# Fitting a minibinder to an acyl-CoA thioester hydrolase

An arginine stands out on an exposed strand of the acyl-CoA thioester hydrolase from *Pseudobacteriovorax antillogorgiicola*, with greasy residues to one side and acidic ones to the other. This strand and its surroundings formed the site for a 63-residue minibinder. Every structure and outcome here was computed, with effects judged by comparing predicted interfaces, and nothing was measured.

Target: MKSQDSDEHSLGGKDLKTYRYPVEVRFRDTDNLGHINNAVYLTYSENCRTRFCQDVLGISIFGDGERIPLILARVEIDFLAQGFLHHNIYVDCHVSRIGTKSFNQVYEIKTENEILARSTAVLVWYDFDQDKSVPLPDETKEALKAYMFGGDS

Starting binder: HRPRRVRGRLSLEDRDGRRHEADFEYEGGRLTIDFLDPASAYPFSSSGLLEEFVLAFFRRINQ

Predicted complex (target, then binder):
Amino acid sequence: MKSQDSDEHSLGGKDLKTYRYPVEVRFRDTDNLGHINNAVYLTYSENCRTRFCQDVLGISIFGDGERIPLILARVEIDFLAQGFLHHNIYVDCHVSRIGTKSFNQVYEIKTENEILARSTAVLVWYDFDQDKSVPLPDETKEALKAYMFGGDS
Amino acid sequence: HRPRRVRGRLSLEDRDGRRHEADFEYEGGRLTIDFLDPASAYPFSSSGLLEEFVLAFFRRINQ
């Protein structure tokens, strides 16, 4: 798996970033017509999201949901174009909203030439010991801001 | 003629035996998934449950 390349966009007085996750398309990701199954795009975005948590938020990702203080409340995904085994695919993600207890991420699953799928996720900061949502830590909000653009719509 | 909007509620069990419910809506190439309450919400790093939900949904609407 290739290392992340960082892209920066200057918007207003701060450099803004897009987080990139390279995808390894597996033969088992495709159907017998050679197309990537639509459901698999959710896995690509999930993998991107997990690595974002490690790299940007400093959260352990050792395969145990008890260690990641987040729950997924909502996912939207648009299926825009077909992907194939030979495609060179990556996921670009950014933050589109930061709330008191939650934030939104936008994912573009794409090749060099076109966007195959676009997704949004609503992520809620969660204390599993108390079984409730809690406010985002201040340092988490600061880390998310570096990747924030696009805003609410 | 295609369906304009397809909706459904699905429940799946994760590998810890916990059941998760979500409302699905599919329209115009967009899939929306809403998890119904925090206690049943999909744990962030759960392996592949979201893909399983989506596969189950598409199998149902293609029958």

The binder's third strand initially paired with the target's strand from Ala73 to Phe79. The following loop reached target Ile71 and Leu72, and the binder's helix lay against target Ala39 to Thr43. Each variant was made from, and compared with, the best design so far.

## The paired strands and the adjoining loop

Tyr26Val, Thr32Glu and Ser46Asn left predicted binding about the same and were not kept. On the pairing strand, Glu32 formed a salt bridge with target Arg74 but sat near target Glu76, so attraction and repulsion may have cancelled. Position 26 stayed off the interface, and loop position 46 remained marginal.

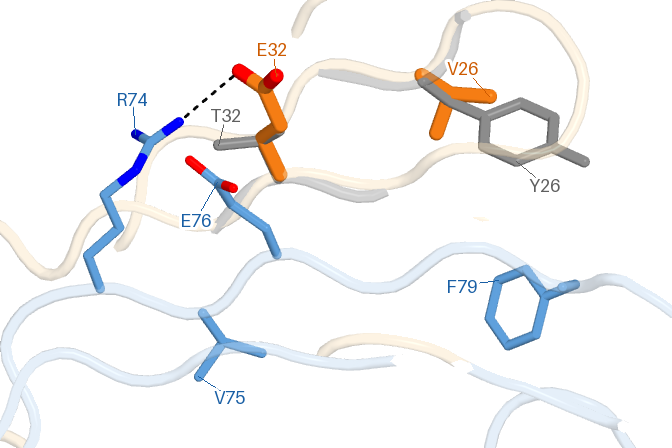
Thr32Glu and Tyr26Val near target Arg74, Glu76 and Phe79, with old side chains gray, new ones orange and target residues blue. These views use one predicted model apiece and draw its polar contacts as dashes; the text follows the consensus of the predictions, so the two can differ.

Gly29Asn, Phe44Met and Glu51Lys also made little predicted difference and were dropped. Asn29 preserved the backbone hydrogen bond to target Phe79. In the loop, Met44 retained only target Arg49 from phenylalanine's broad patch, and in the helix, Lys51 lost glutamate's hydrogen bond to target Thr43. Those contacts seemed dispensable here.

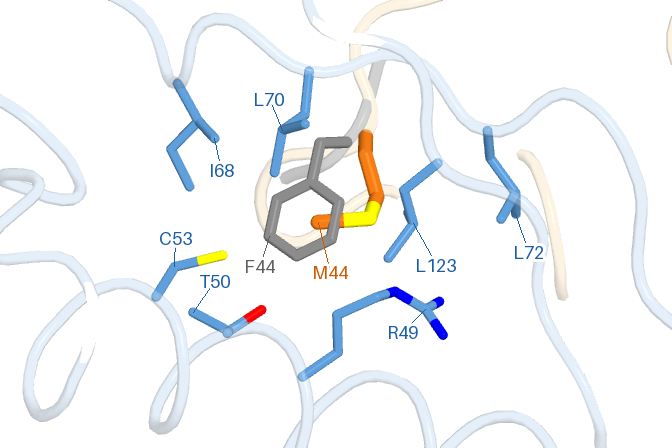
Phe44Met beside target Arg49, Thr50, Cys53, Ile68 and Leu70.

Arg30Glu, Leu31Glu and Ala41Val were expected to hurt badly and were discarded. The binder adopted a different pose, with all three positions disengaged. Arg30 had formed salt bridges with target Glu76 and Asp78, while Leu31 had rested against target Ile77. Glutamates plausibly suited neither the acidic pair nor the hydrophobic neighbor.

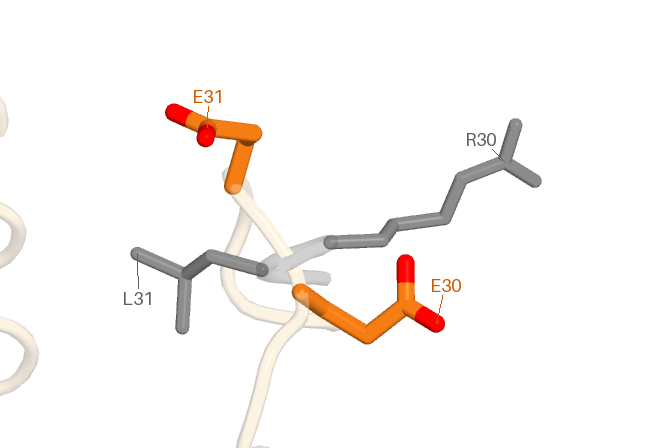
Arg30Glu and Leu31Glu, with the old binder laid onto the new pose and no target residue close enough to draw.

With Ile33Leu, Ser40Arg and Tyr42Gly, predicted binding was stronger, and all three were carried forward. Leu33 kept the backbone bond to target Val75, and Arg40 found no lasting partner. Gly42 gave up tyrosine's contacts with target Glu46 and Leu72, but binder Leu50 now reached Leu72. Removing the ring may have let the helix settle closer.

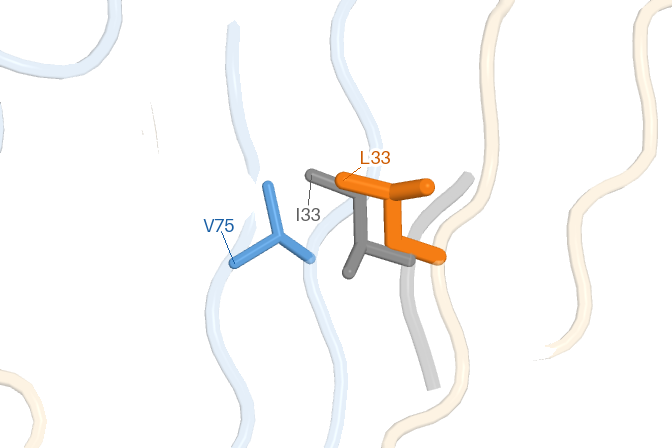
Ile33Leu beside target Val75.

Leu33Trp and Pro43Val weakened predicted binding sharply and were rejected. Trp33 maintained the backbone bond, while Val43 lost proline's contact with target Phe128. Binder Leu31 and Val54 also lost hydrophobic contacts, suggesting that the large indole crowded the strand and helix.

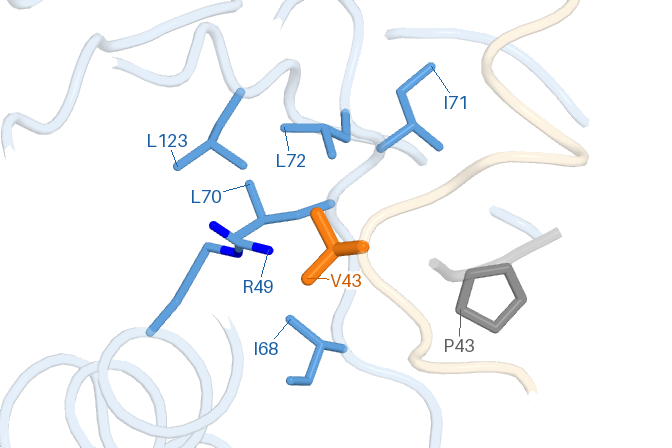
Pro43Val near target Arg49, Leu70 and Leu72, with the old binder laid onto the new pose.

Leu31Met and Leu33Tyr were likewise expected to hurt greatly and were set aside. Both kept their backbone bonds, and Tyr33 added side-chain contact with target Val75. However, Met31 no longer nestled against target Ile77, and binder Leu50 left target Leu72. The ring's new contact may have come at its neighbors' expense.

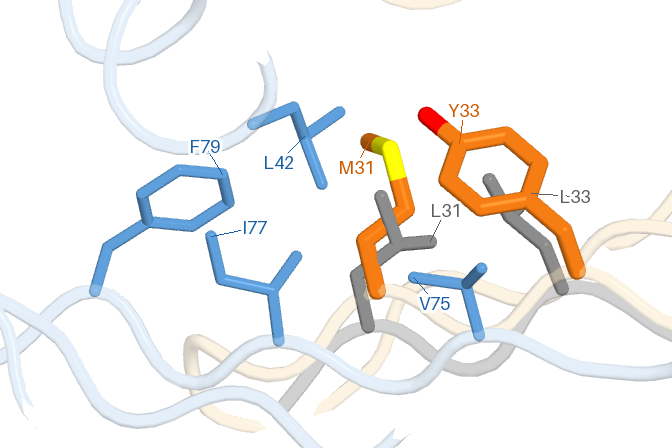
Leu31Met and Leu33Tyr among target Leu42, Val75, Ile77 and Phe79.

Arg30His, Phe44Leu and Phe58Gln had no clear predicted effect and were not retained. His30 exchanged the salt bridges to target Glu76 and Asp78 for hydrogen bonds. Leu44 reached target Leu70, Leu72 and Leu123, unlike the by now peripheral phenylalanine, while Gln58 in the helix lost contact with target Asn38 and Phe79. Gains and losses may have balanced.

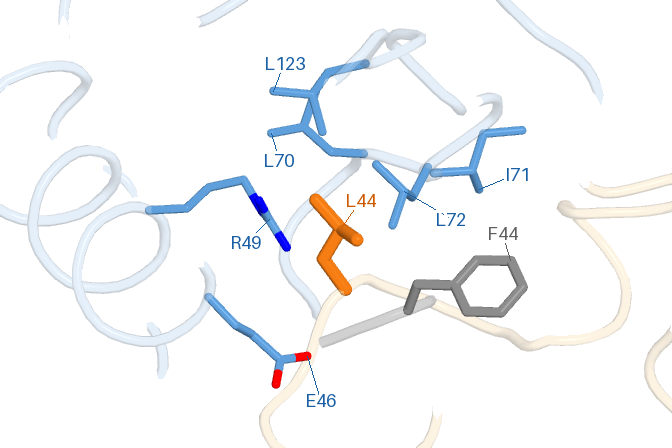
Phe44Leu near target Leu70, Leu72 and Leu123.

Gly29Asp, Leu33Ala and Phe35Lys made predicted binding much weaker and were abandoned. The binder could not be placed reliably, so the new contacts were unknown. Phe35 had covered target Leu72 and Ala73, a greasy spot that probably disfavored lysine, and Asp29 brought negative charge toward target Asp78.

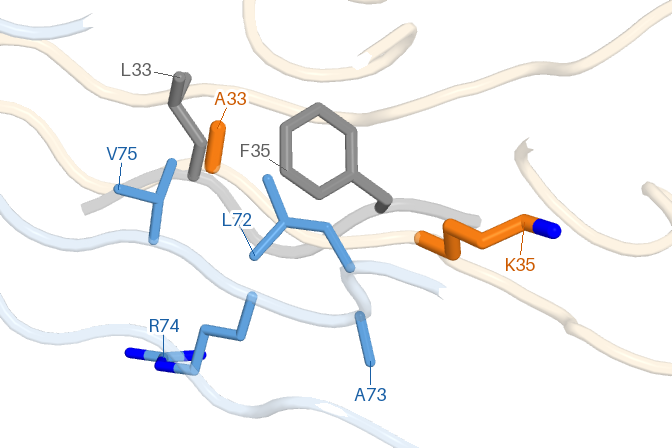
Phe35Lys and Leu33Ala with target Leu72, Ala73, Arg74 and Val75.

Leu33Tyr, Phe35Ala and Leu50Tyr, too, were expected to hurt severely and went no further. Again, no dependable pose emerged. Alanine removed the ring at the strand's end, while tyrosine enlarged the helix residue that had fitted against target Leu42 and Leu72. Either could have disrupted this hydrophobic cluster.

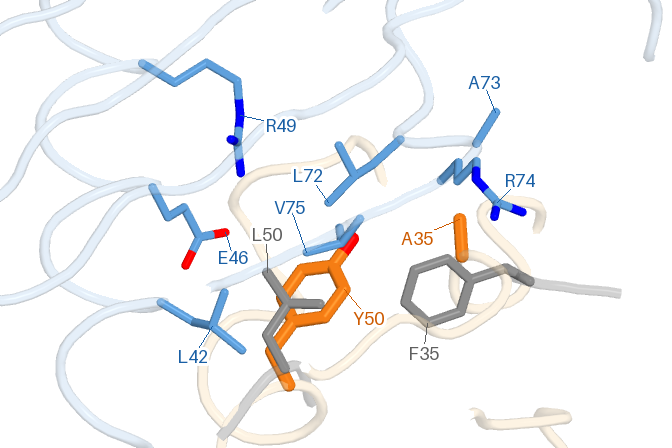
Leu50Tyr and Phe35Ala near target Leu42, Leu72 and Ala73.

## The loop and the helix face

Pro38Lys, Ala39Leu and Ser47Ala were expected to help, and the variant became the best design so far. The pose shifted. Proline had touched target Ile71 and Ala73; Lys38 kept Ile71, hydrogen-bonded to target Tyr126 and formed a salt bridge with target Asp131. Lysine's greasy stem and charged tip suited that mixed surface. Leu39 traded contact with Tyr126 for a backbone bond to target Leu72, extending the pairing, while Ala47 only grazed target Glu46.

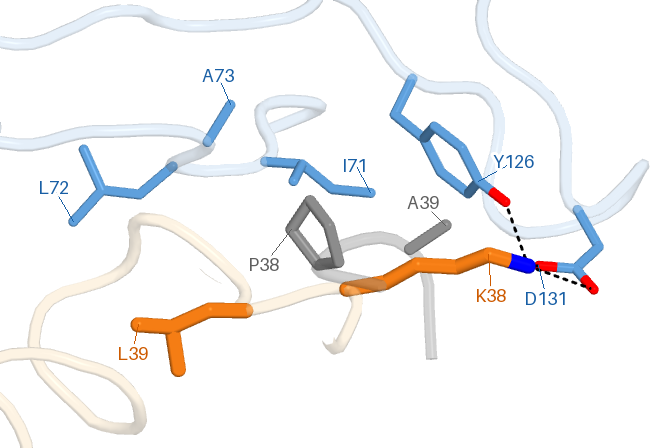
Pro38Lys and Ala39Leu beside target Ile71, Leu72, Tyr126 and Asp131.

Thr32Val, Leu55Asn and Arg60Leu left predicted binding essentially unchanged and were not adopted. Val32 still touched target Glu76 but no longer Arg74. In the helix, Asn55 loosened leucine's contact with target Ala39, and position 60 stayed clear of the target. These small losses appeared tolerable.

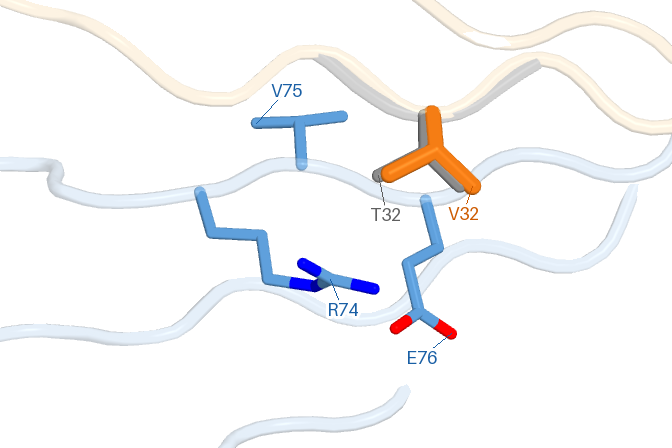
Thr32Val facing target Arg74, Val75 and Glu76.

Lys38His, Arg40Phe and Ala41Met were predicted to be neutral and were passed over. His38 lost the bonds to target Tyr126 and Asp131, and Phe40 lost arginine's salt bridge to target Glu66. In exchange, Phe40 spread across target Ile71, Tyr126 and Phe128, and Met41 reached target Cys53, Ile68 and Leu123. Hydrophobic burial may have offset the missing polar bonds.

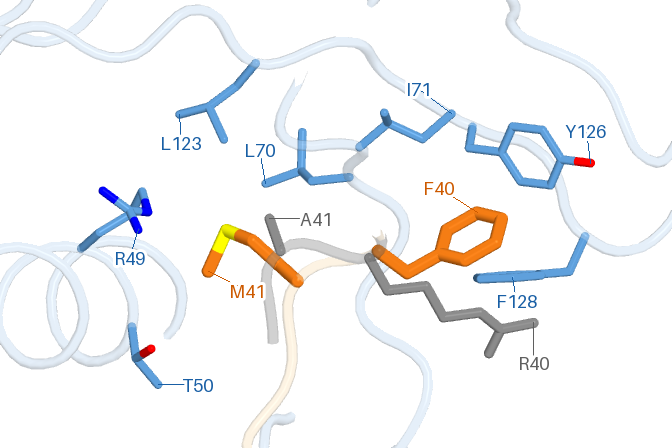
Ala41Met and Arg40Phe near target Leu70, Ile71, Leu123, Tyr126 and Phe128.

Pro43Thr and Phe44Pro strengthened predicted binding, and both were kept. These loop residues actually touched the target less, giving up target Thr50 and Gly65, respectively. Elsewhere, binder Gly48 gained a backbone hydrogen bond to target Glu46, and binder Leu50 reached target Val75. Moving the rigid proline may have reshaped the loop and seated the helix better.

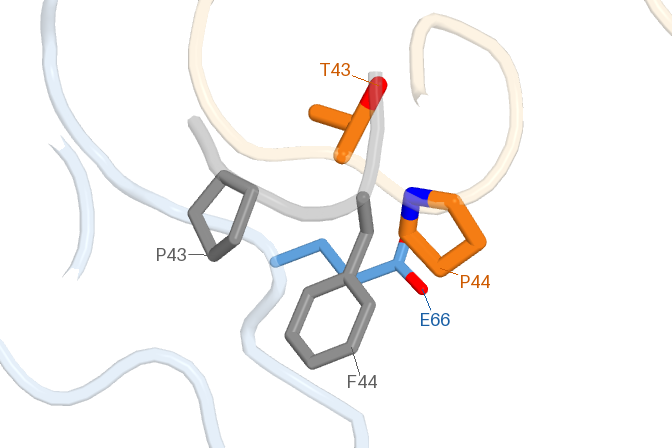
Pro43Thr and Phe44Pro near target Glu66, with the old binder laid onto the new pose.

Leu33Ala, Phe35His and Glu51Phe were expected to hurt heavily and were discarded. The complex was too uncertain to read contacts from. Phe35 had by then spanned target Leu72 to Val75, and Glu51 had hydrogen-bonded to target Thr43. A smaller residue at 33 and a more polar ring at 35 may have undermined the hydrophobic center.

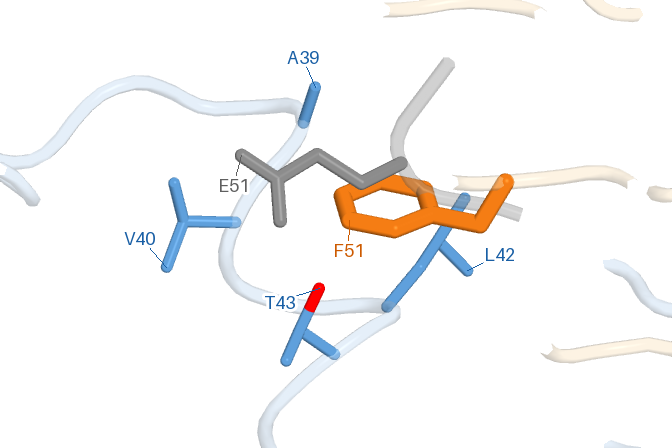
Glu51Phe near target Ala39, Val40, Leu42 and Thr43.

## Along the strand and into the loop

Predicted binding held level with Gly29Asn, Thr32Ile and Asp34Thr, which were not carried forward. Asn29 hydrogen-bonded to the backbone of target Phe79, where glycine had merely brushed past, and Ile32 preserved threonine's contacts. Thr34 lost the salt bridge to target Arg74, which therefore seemed nonessential.

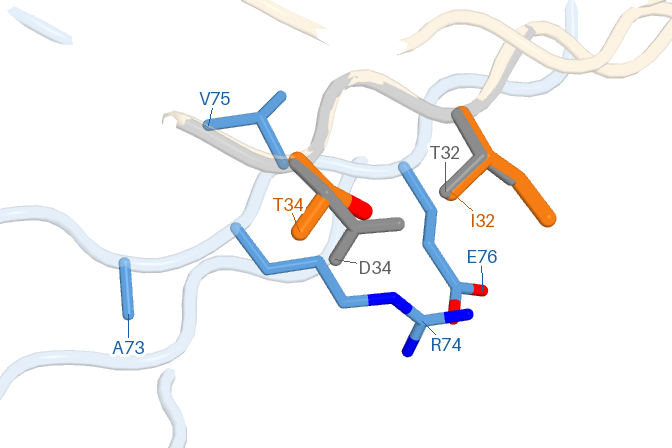
Thr32Ile and Asp34Thr opposite target Ala73, Arg74 and Glu76.

Ala41Val, Thr43Lys and Glu51Tyr brought no appreciable predicted change and were dropped. Val41 kept alanine's backbone bond to target Leu70 and added contacts with target Arg49, Ile68 and Ile71. Lys43 stayed peripheral, and Tyr51 hydrogen-bonded to target Asn37 instead of Thr43. Lost contacts at binder Lys38, Gly48 and Leu50 may have cancelled the gains.

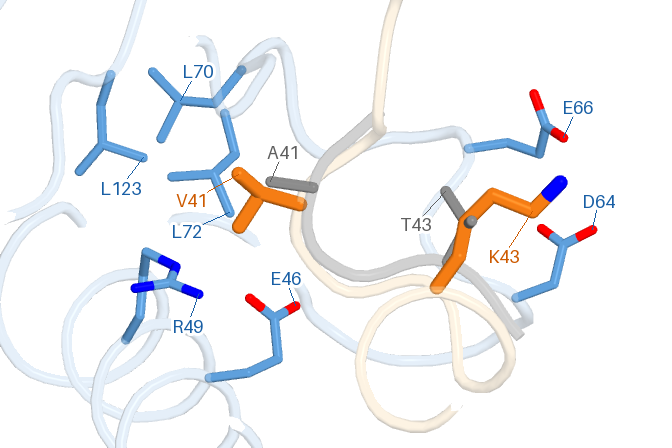
Ala41Val and Thr43Lys near target Glu46, Arg49, Asp64 and Leu70.

Predicted binding was weaker with Lys38Pro, Arg40Lys and Pro44Glu, so they were rejected. Lys40 still touched target Phe128, and position 44 remained free. Restoring Pro38 removed the bonds to target Tyr126 and Asp131, and binder Gly48 and Leu50 also lost their recently gained contacts. Both the missing lysine and an altered loop could have contributed.

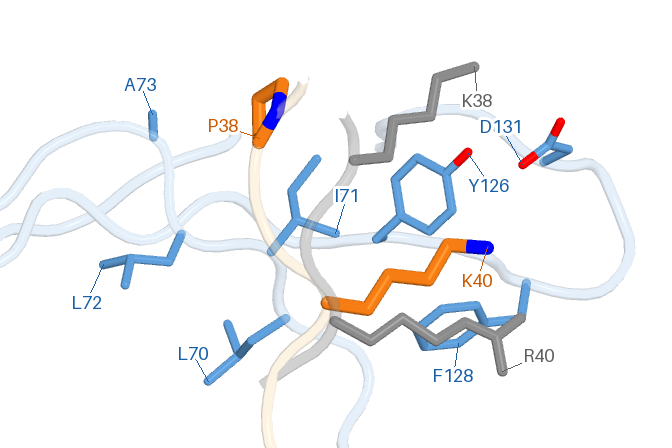
Lys38Pro and Arg40Lys beside target Ile71, Tyr126, Phe128 and Asp131.

Gly29Asn, Phe35Asp and Leu55Asn were expected to hurt profoundly and were not kept. Asp35 lost phenylalanine's backbone bond to target Ala73 and its coverage of target Leu72 to Val75, although binder Leu36 moved in. Both asparagines had appeared in neutral variants, making the charge on this greasy patch the likeliest cause.

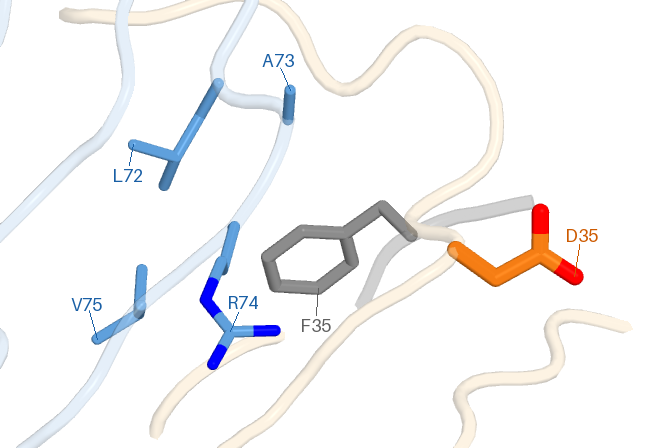
Phe35Asp opposite target Leu72, Ala73, Arg74 and Val75.

## What the site asks of a binder

The best design overall combined Ile33Leu, Pro38Lys, Ala39Leu, Ser40Arg, Tyr42Gly, Pro43Thr, Phe44Pro and Ser47Ala. Its interface was confidently modelled, and its predicted binding was far stronger than at the start.

Final binder: HRPRRVRGRLSLEDRDGRRHEADFEYEGGRLTLDFLDKLRAGTPSSAGLLEEFVLAFFRRINQ

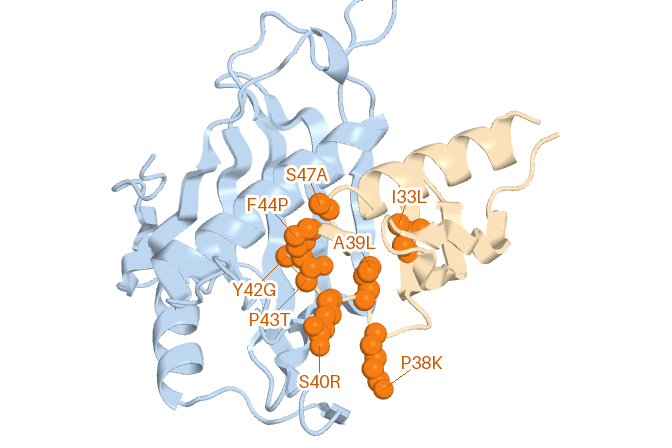
The final complex, with the target pale blue, the binder pale orange and side chains that differ from the start as orange spheres.

Because replacements came in groups, individual roles remained inferences. The predictions favored backbone pairing from binder positions 31, 33 and 35 to target Ile77, Val75 and Ala73, extended by positions 39 and 41 to target Leu72 and Leu70. Around it, they favored close-fitting hydrophobic side chains: leucine at 31 and 33, phenylalanine at 35, and helix residues Leu50 and Val54 against target Leu42.

At the edges, the predictions favored a hydrogen-bond donor at binder position 30 for target Glu76 and Asp78, and lysine at 38 for target Tyr126 and Asp131. The loop did well with Gly42, Thr43 and Pro44, apparently through shape more than contact, while positions 32, 34, 51 and 55 tolerated change. The choices to avoid, each seen only in variants with far weaker predicted binding, were glutamates at 30 and 31, alanine or a large ring at 33, and any tested replacement of Phe35.